# Nanobody replacements against a Thoeris anti-defense 2-like protein

The target was a Thoeris anti-defense 2-like domain-containing protein from Lactobacillaceae.

Target sequence: MKKMNIQQATRKALTTQKGITRESWDVGVPIIIIPTNTTGCCIVQVPGTEDELAPRWEPEAEDLLADDWRLCD

Starting nanobody, numbered sequentially along the chain: QVQLVESGGGLVQAGGSLRLSCAASGSIYRIFQMGWYRQAPGKQRELVANINSGGRTKYADSVEGRSTISSDNAKNTVYLQLSSLKPEDTAVYYCNALIRASPRSFTFRFYWGQGTQVTVSS

Here is the predicted structure of the unmutated complex.
């Protein structure tokens, strides 16, 4: 797959209503970041625990600079 | 409130083996994923291996076939067994985990350990 930075991935996520993840996080079941312009900001979702959404994701600088972002459903 | 503490690093000769451990302590309600990243001088931090609470794993290509990640969920501990070590494996190895610290808050955060040095001599 084509590598994306967080800006590219976030832009596509907002237009397709999908989440984003890093390839390095993905053990076959991704950890999902859902970008929003709500008071929840960017939301962390762990599949299989959809009732346990975590608002206001706290990225590190390395997450912001990473080039292994991709879309996920 | 949450601490990840790595151990098991050190100096080892090429071809040798090491077992790294990382224990999570403090306010822990649920751990969803733990793993290991490494950073060599002048390089970006890179994935080594991840394991989730269900036992699914992912390995970086550079260590696949010569590393094994495992967990002891009762002890909130993850292990990384490295074998056939090479000088290019020399790096600081960091434990990483996605943790929900409190049952009263539905917040999941990524935590990092302080790192443990692995040095592989020829």
């Amino acid at each position: 797959m084509k590598k994306m930075n967080i800006q590219q991935a976030t832009r596509k996520a907002l237009t397709t209503q999908k989440g984003i993840t890093r390839e390095s996080w993905d053990v076959g079941v991704p950890i999902i970041i859902i970008p929003t312009n709500t008071t929840g900001c960017c939301i962390v979702q762990v599949p299989g625990t959809e009732d346990e959404l975590a608002p206001r994701w706290e990225p590190e600088a390395e997450d912001l600079l990473a080039d292994d972002w991709r879309l996920c459903d | 409130q949450v601490q990840l503490v790595e151990s098991g690093g050190g100096l080892v000769q090429a071809g040798g083996s090491l077992r790294l451990s990382c224990a999570a302590s403090g306010s822990i309600y649920r751990i969803f994923q733990m793993g290991w990243y490494r950073q060599a001088p002048g390089k970006q931090r890179e994935l080594v291996a991840n394991i989730n609470s269900g036992g699914r794993t992912k390995y970086a290509d550079s260590v696949e076939g010569r590393s094994t990640i495992s967990s002891d969920n009762a002890k909130n501990t993850v292990y990384l067994q490295l074998s056939s070590l090479k000088p290019e494996d020399t790096a600081v190895y960091y434990c990483n985990a996605l943790i929900r610290a409190s049952p009263r808050s539905f917040t999941f955060r990524f935590y990092w350990g302080q790192g443990t040095q692995v040095t592989v001599s020829s």

Every structure and binding outcome here was computed, and none was measured experimentally.

## 1. Leu98→Glu + Arg109→Tyr + Phe110→Trp

These CDR3 replacements ranked far lower than the starting design, which remained the reference. Originally, Leu98 packed against target Ile31, Phe110 lay against target Trp25 and Ile31, and Arg109 formed a salt bridge with target Glu58. The candidate had no reliable pose from which to read new contacts. A carboxylate beside a hydrophobic patch, a lost positive charge and a larger ring were all plausible causes.

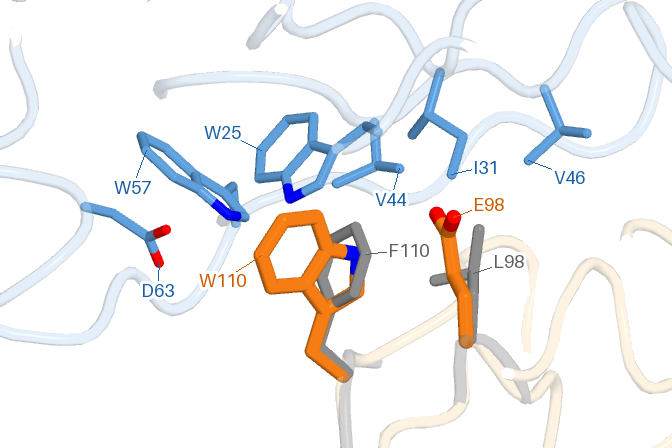
Phe110→Trp and Leu98→Glu are overlaid on the reference pose near target Trp25, Ile31, Val44 and Val46, with old side chains gray, new ones orange and target residues blue. Throughout, dashed lines are the polar contacts of just the one model drawn; a bond that most other predictions lack is treated as absent in the text.

## 2. Phe32→Ile + Lys58→His + Thr107→Val

Predicted affinity decreased sharply with this set. In the reference, CDR1 Phe32 rested on target Val46 and Thr49, while CDR3 Thr107 only grazed target Ala54. CDR2 Lys58 engaged target Glu23 through a salt bridge and a backbone hydrogen bond, and also leaned on target Val27. Histidine is shorter and mostly neutral, so it may have been a poor substitute, but the new complex was too uncertain to confirm that.

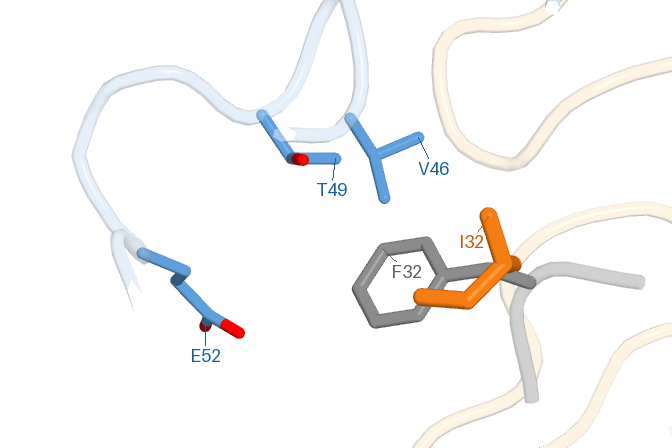
Phe32→Ile is shown with target Val46, Thr49 and Glu52.

## 3. Phe32→Trp + Asn50→Gln + Arg56→Tyr

This candidate was expected to reduce affinity greatly. In CDR2, Asn50 had hydrogen-bonded to the backbone of target Ser24, and Arg56 to that of target Val27 while lying along Val27, Gly28 and Val29. Backbone hydrogen bonds depend on precise geometry, which a longer amide or a rigid ring could have upset. Tryptophan also added bulk where Phe32 had met target Val46. No convincing binding mode emerged to distinguish these possibilities.

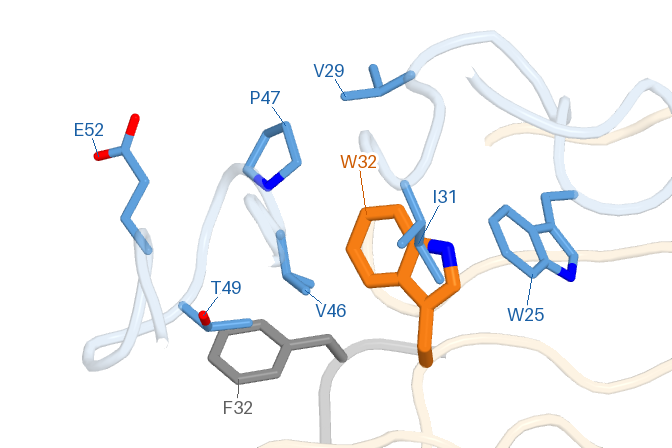
Phe32→Trp appears among target Trp25, Val29, Ile31, Val46 and Thr49.

## 4. Arg30→His + Phe106→Ser + Thr107→Val

The combination ranked well below the reference. CDR1 Arg30 had formed a salt bridge with target Glu52, which a largely uncharged histidine would struggle to keep. In CDR3, Phe106 had only brushed target Leu53, Ala54 and Pro55, and Thr107 was similarly peripheral. The candidate could not be placed with confidence. Losing the charge was one possible cause, and removing a ring that might have supported the loop was another.

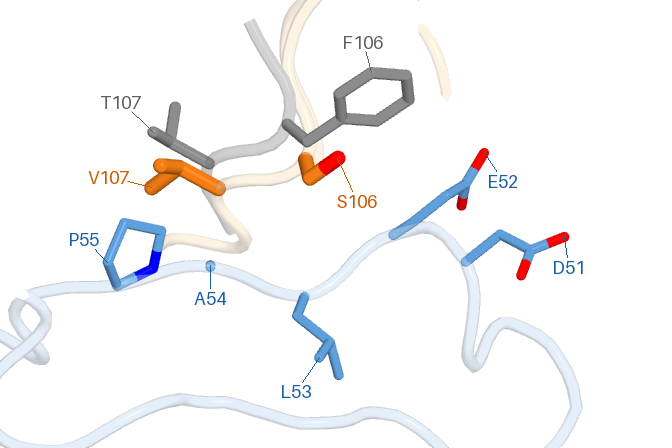
Phe106→Ser and Thr107→Val are superimposed on the reference pose beside target Leu53, Ala54 and Pro55.

## 5. Thr57→Arg + Leu98→Asn + Arg109→Asp

A large decrease in predicted affinity followed, and the binding geometry was left unresolved. CDR2 Thr57 had made only glancing contact with target Val27, so the CDR3 replacements were easier to interpret. Asparagine put a polar amide where Leu98 had covered target Ile31. Aspartate put a negative charge where Arg109 had paired with target Glu58, potentially turning attraction into repulsion.

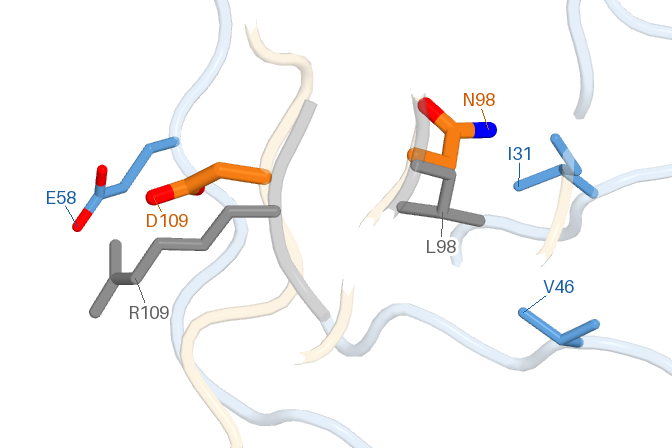
Leu98→Asn and Arg109→Asp are laid over the reference pose with target Ile31, Val46 and Glu58.

## 6. Asn50→Val + Lys58→Glu + Phe106→Tyr

These replacements were expected to reduce affinity substantially. Valine has no side-chain donor to reproduce the hydrogen bond from Asn50 to the target Ser24 backbone, and glutamate reversed the charge that Lys58 had presented to target Glu23. Tyrosine added a hydroxyl at the interface rim. With no trustworthy pose, damage to the CDR2 contacts remained a chemical inference.

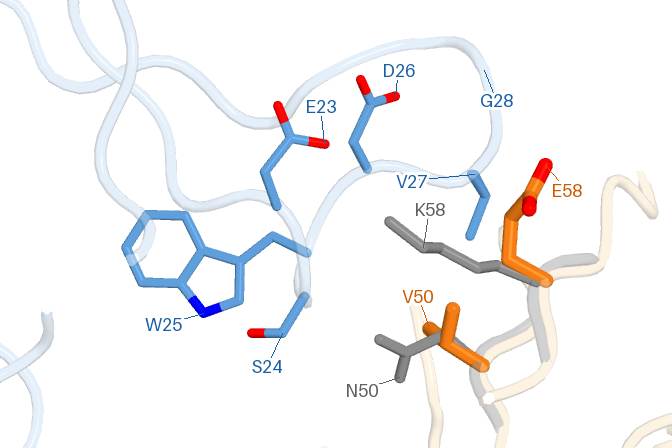
Lys58→Glu and Asn50→Val are mapped onto the reference pose along target Glu23 through Gly28.

## 7. Phe32→Leu + Lys58→Arg + Leu98→Phe

This candidate also ranked far lower. All the replacements were conservative, keeping hydrophobic side chains where the reference met target Val46 and Ile31, and a positive charge where it met target Glu23. Even so, no dependable complex was predicted. The old contacts did not explain the loss, although it suggested that shape mattered as well as chemical class somewhere in this set.

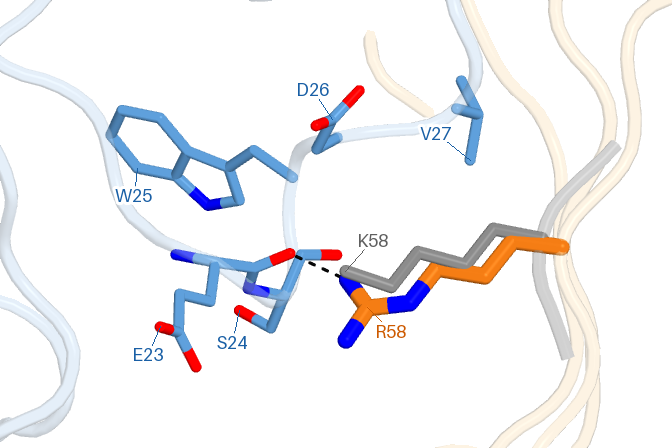
Lys58→Arg is drawn beside target Glu23, Ser24 and Val27.

## 8. Thr57→Met + Lys58→Tyr + Thr107→Phe

Predicted affinity decreased steeply here. Both threonines, which had scarcely reached target Val27 and Ala54 respectively, became larger hydrophobic residues. Tyrosine could in principle have kept the packing of Lys58 against target Val27, but not its salt bridge to Glu23. The modelled arrangement was too doubtful to show whether the added bulk found any useful contact.

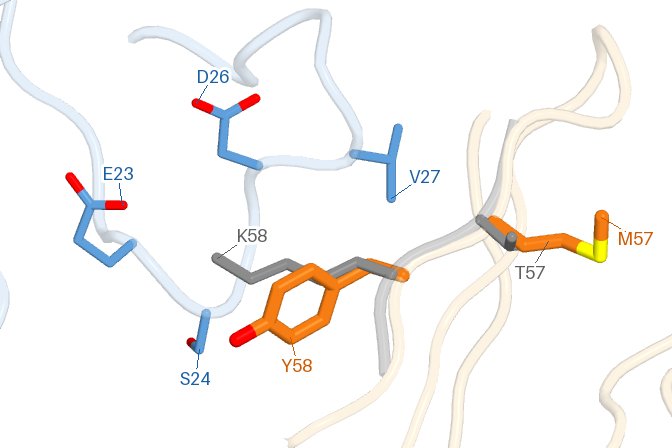
Lys58→Tyr and Thr57→Met are overlaid on the reference pose near target Glu23 and Val27.

## 9. Arg100→Tyr

On its own, this CDR3 replacement ranked far below the reference. Arg100 had formed a salt bridge with target Glu52, and the tyrosine version yielded no credible pose. Since nothing else changed, the loss belonged to this replacement. A neutral ring probably could not stand in for a long, positive side chain facing an acidic loop.

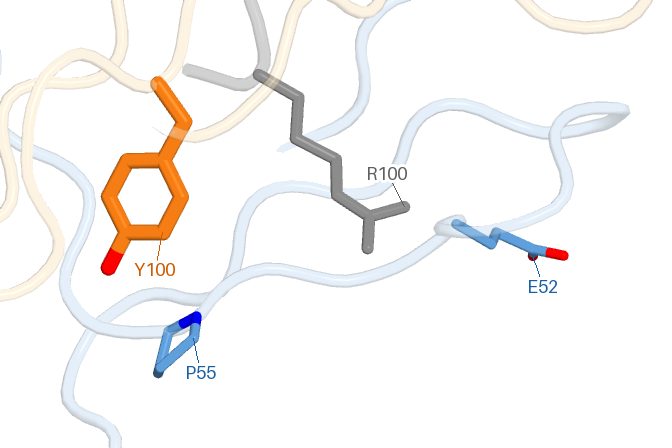
Arg100→Tyr is shown with target Glu52 and Pro55.

## 10. Ala101→Asp

This replacement was expected to reduce affinity, though less severely than the preceding candidates. CDR3 Ala101 had no persistent contact with the target, and the aspartate version was not confidently positioned, so contacts offered no explanation. Extra negative charge may have been unfavorable against an acidic surface, or it may have disturbed the loop's conformation.

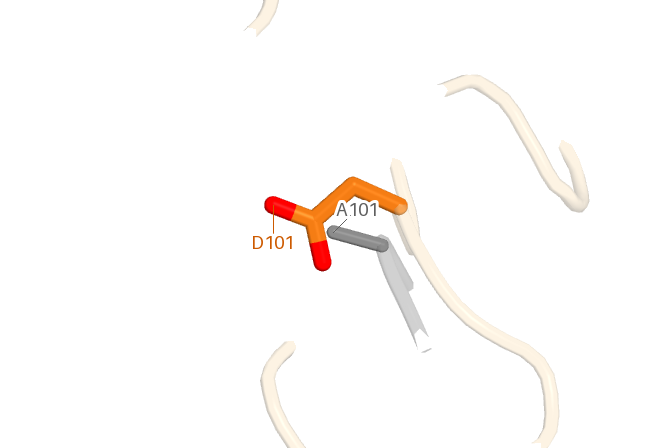
Ala101→Asp is shown with no target residue close enough to be drawn.

## 11. Arg109→Gly

Predicted affinity decreased greatly with this single replacement. It removed the side chain that had paired with target Glu58, and no well-defined complex remained. Glycine could also have loosened CDR3. However, the earlier candidates carrying tyrosine or aspartate here had fared badly too, alongside other replacements, and loss of the positive charge was common to them all.

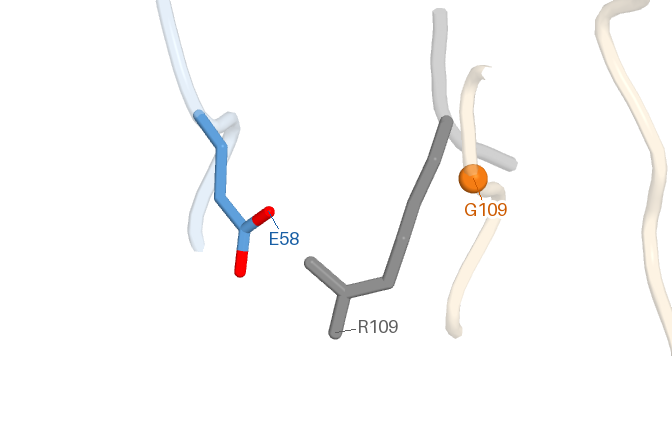
Arg109→Gly is pictured opposite target Glu58.

## 12. Phe108→Met

This CDR3 replacement ranked higher and became the new reference. Phe108 had packed against target Val46, Glu52 and Ala54, whereas Met108 kept Glu52 and Ala54 but gave up Val46. Added packing at this position therefore did not explain the gain. A flexible, unbranched side chain may simply have fitted this partly polar site more comfortably than a rigid ring.

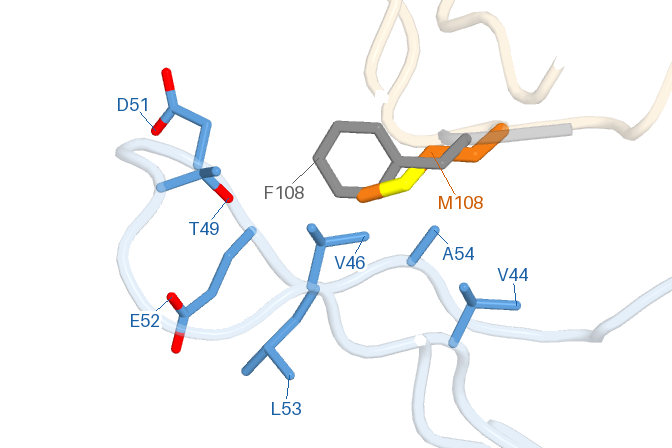
Phe108→Met is shown among target Val44, Val46, Thr49, Glu52 and Ala54.

## 13. Ala101→Asp + Phe106→Tyr + Met108→Phe

Against the Met108 reference, this set was expected to reduce affinity considerably. It exchanged the methionine lying on target Glu52 and Ala54 for the less favored phenylalanine, and reintroduced Asp101, which had been unfavorable alone. It also added a hydroxyl to Phe106, which had lightly touched target Leu53 through Pro55. The placement was unreliable, and the tyrosine's share of the loss was unclear.

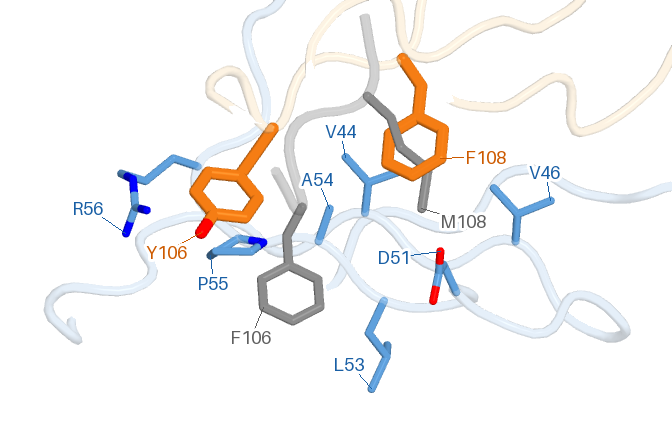
Met108→Phe and Phe106→Tyr appear near target Val46, Leu53, Ala54 and Pro55.

## 14. Phe32→Leu + Lys58→Ala + Phe110→Val

The candidate ranked much lower than the Met108 reference. Each replacement shrank a packing residue: Phe32 on target Val46 and Thr49, Lys58 on target Val27, and Phe110 on target Trp25 and Ile31. In this reference Lys58 no longer showed its bonds to target Glu23. Lost hydrophobic coverage was thus a reasonable explanation, though there was no firm pose to check it against.

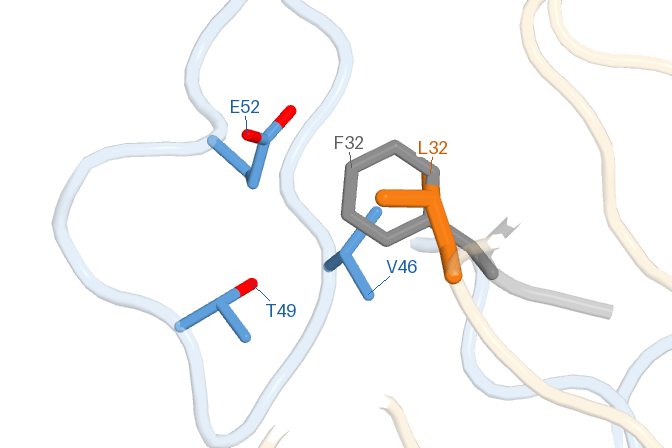
Phe32→Leu is drawn with target Val46, Thr49 and Glu52.

## 15. Lys58→Arg + Arg100→His + Thr107→Gln

These replacements brought a marked decrease in predicted affinity and an uncertain binding mode. In the Met108 reference, Arg100 paired with target Asp51 instead of Glu52, still within the same acidic loop. Histidine, like the earlier tyrosine, offered neither its reach nor its dependable charge. The other replacements, which altered contacts with target Val27 and Ala54, could also have contributed.

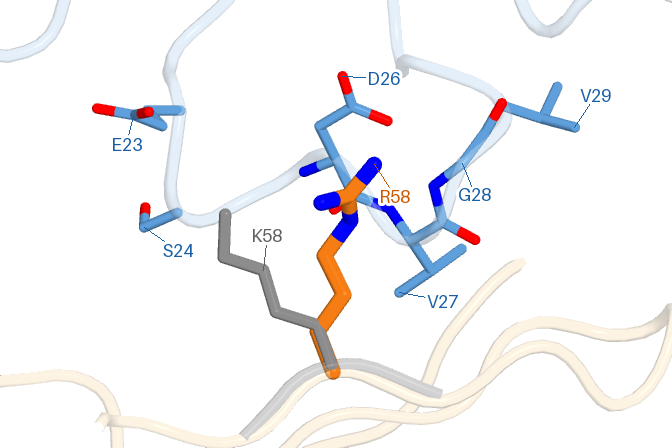
Lys58→Arg is superimposed on the reference pose near target Glu23, Asp26 and Val27.

## 16. Asn50→Ser + Lys58→Arg + Phe106→Tyr

This combination ranked far lower, leaving the Met108 reference in place. Serine can donate a hydrogen bond, but may have been too short to reach the target Ser24 backbone as Asn50 had. Arginine altered the side chain resting on target Val27, and tyrosine altered the one skimming target Leu53 through Pro55. No clear pose emerged, and none of these replacements was ever tested alone.

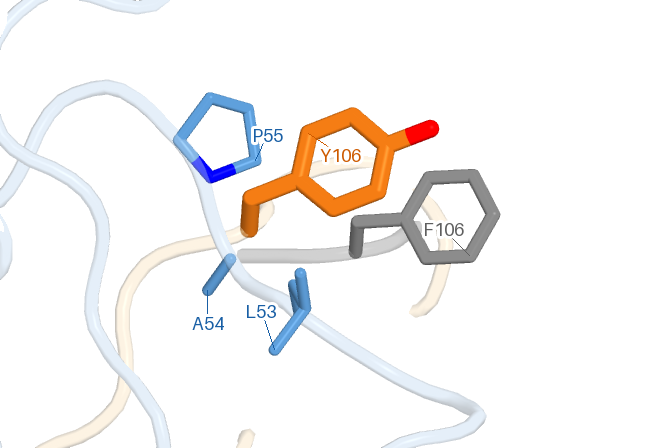
Phe106→Tyr is shown next to target Leu53, Ala54 and Pro55.

## 17. Arg56→Lys + Thr57→Phe + Met108→Arg

Predicted affinity increased greatly with these replacements, and the candidate became the reference. Met108 had packed on target Glu52 and Ala54. Arg108 kept the Ala54 contact, formed a salt bridge with Glu52, hydrogen-bonded to Thr49 and the Val44 backbone, and packed against Val44. Arginine resembles methionine in having a flexible stalk, but its charged tip probably suited the site's polar groups better.

In CDR2, Lys56 kept the packing on target Val27 and Val29 but lost the backbone hydrogen bond, while Phe57 stayed as marginal to Val27 as threonine had been. Elsewhere, Lys58 regained its salt bridge to target Glu23, Leu98 reached target Val44 and Phe106 packed on target Glu52, although Phe32 lost target Thr49. Arg108 was the likeliest source of the gain, but its effect was not isolated.

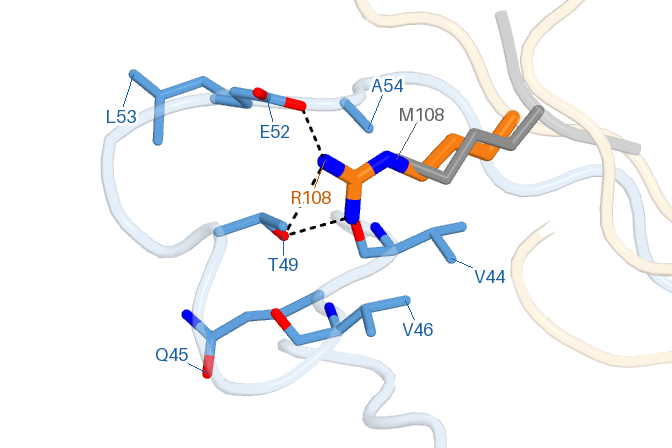
Met108→Arg is shown with target Val44, Thr49, Glu52 and Ala54.

## The resulting design

The best design overall carried Arg56→Lys + Thr57→Phe + Phe108→Arg relative to the start. It ranked far higher than the starting nanobody, and its interface was predicted with confidence.

Final sequence: QVQLVESGGGLVQAGGSLRLSCAASGSIYRIFQMGWYRQAPGKQRELVANINSGGKFKYADSVEGRSTISSDNAKNTVYLQLSSLKPEDTAVYYCNALIRASPRSFTRRFYWGQGTQVTVSS

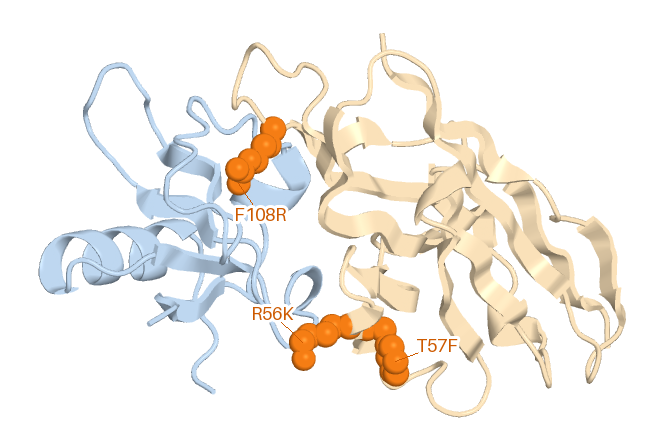
The whole final complex is shown with the target pale blue, the binder pale orange and the side chains that differ from the start as orange spheres.

## What the predictions favored against this target

The predictions favored positive side chains facing the target's acidic residues: Arg100 and Arg108 at Glu52, Arg109 at Glu58, Lys58 at Glu23, and framework Arg45 at Glu60 and Glu62. Single replacements supported Arg100 and Arg109 most directly. Position 108 appeared to prefer a long, flexible side chain, with arginine in the best design.

Hydrophobic packing complemented those charges, with Phe32 on target Val46, Leu98 on Ile31 and Val44, Phe110 on Trp25 and Ile31, and Phe106 along Glu52 through Ala54. Binder Asn52 and Lys56 covered target Val27. Hydrogen bonds ran from Gln33 and Asn50 to the target backbone at Trp25 and Ser24 respectively, and from Trp112 to target Glu60.

The predictions argued against removing the charge at binder positions 100 or 109, or adding an acid at 101. They also disfavored every candidate that altered Phe32, Asn50, Lys58, Leu98, Phe106 or Phe110, even conservatively, though those replacements always came in groups and could not be judged individually.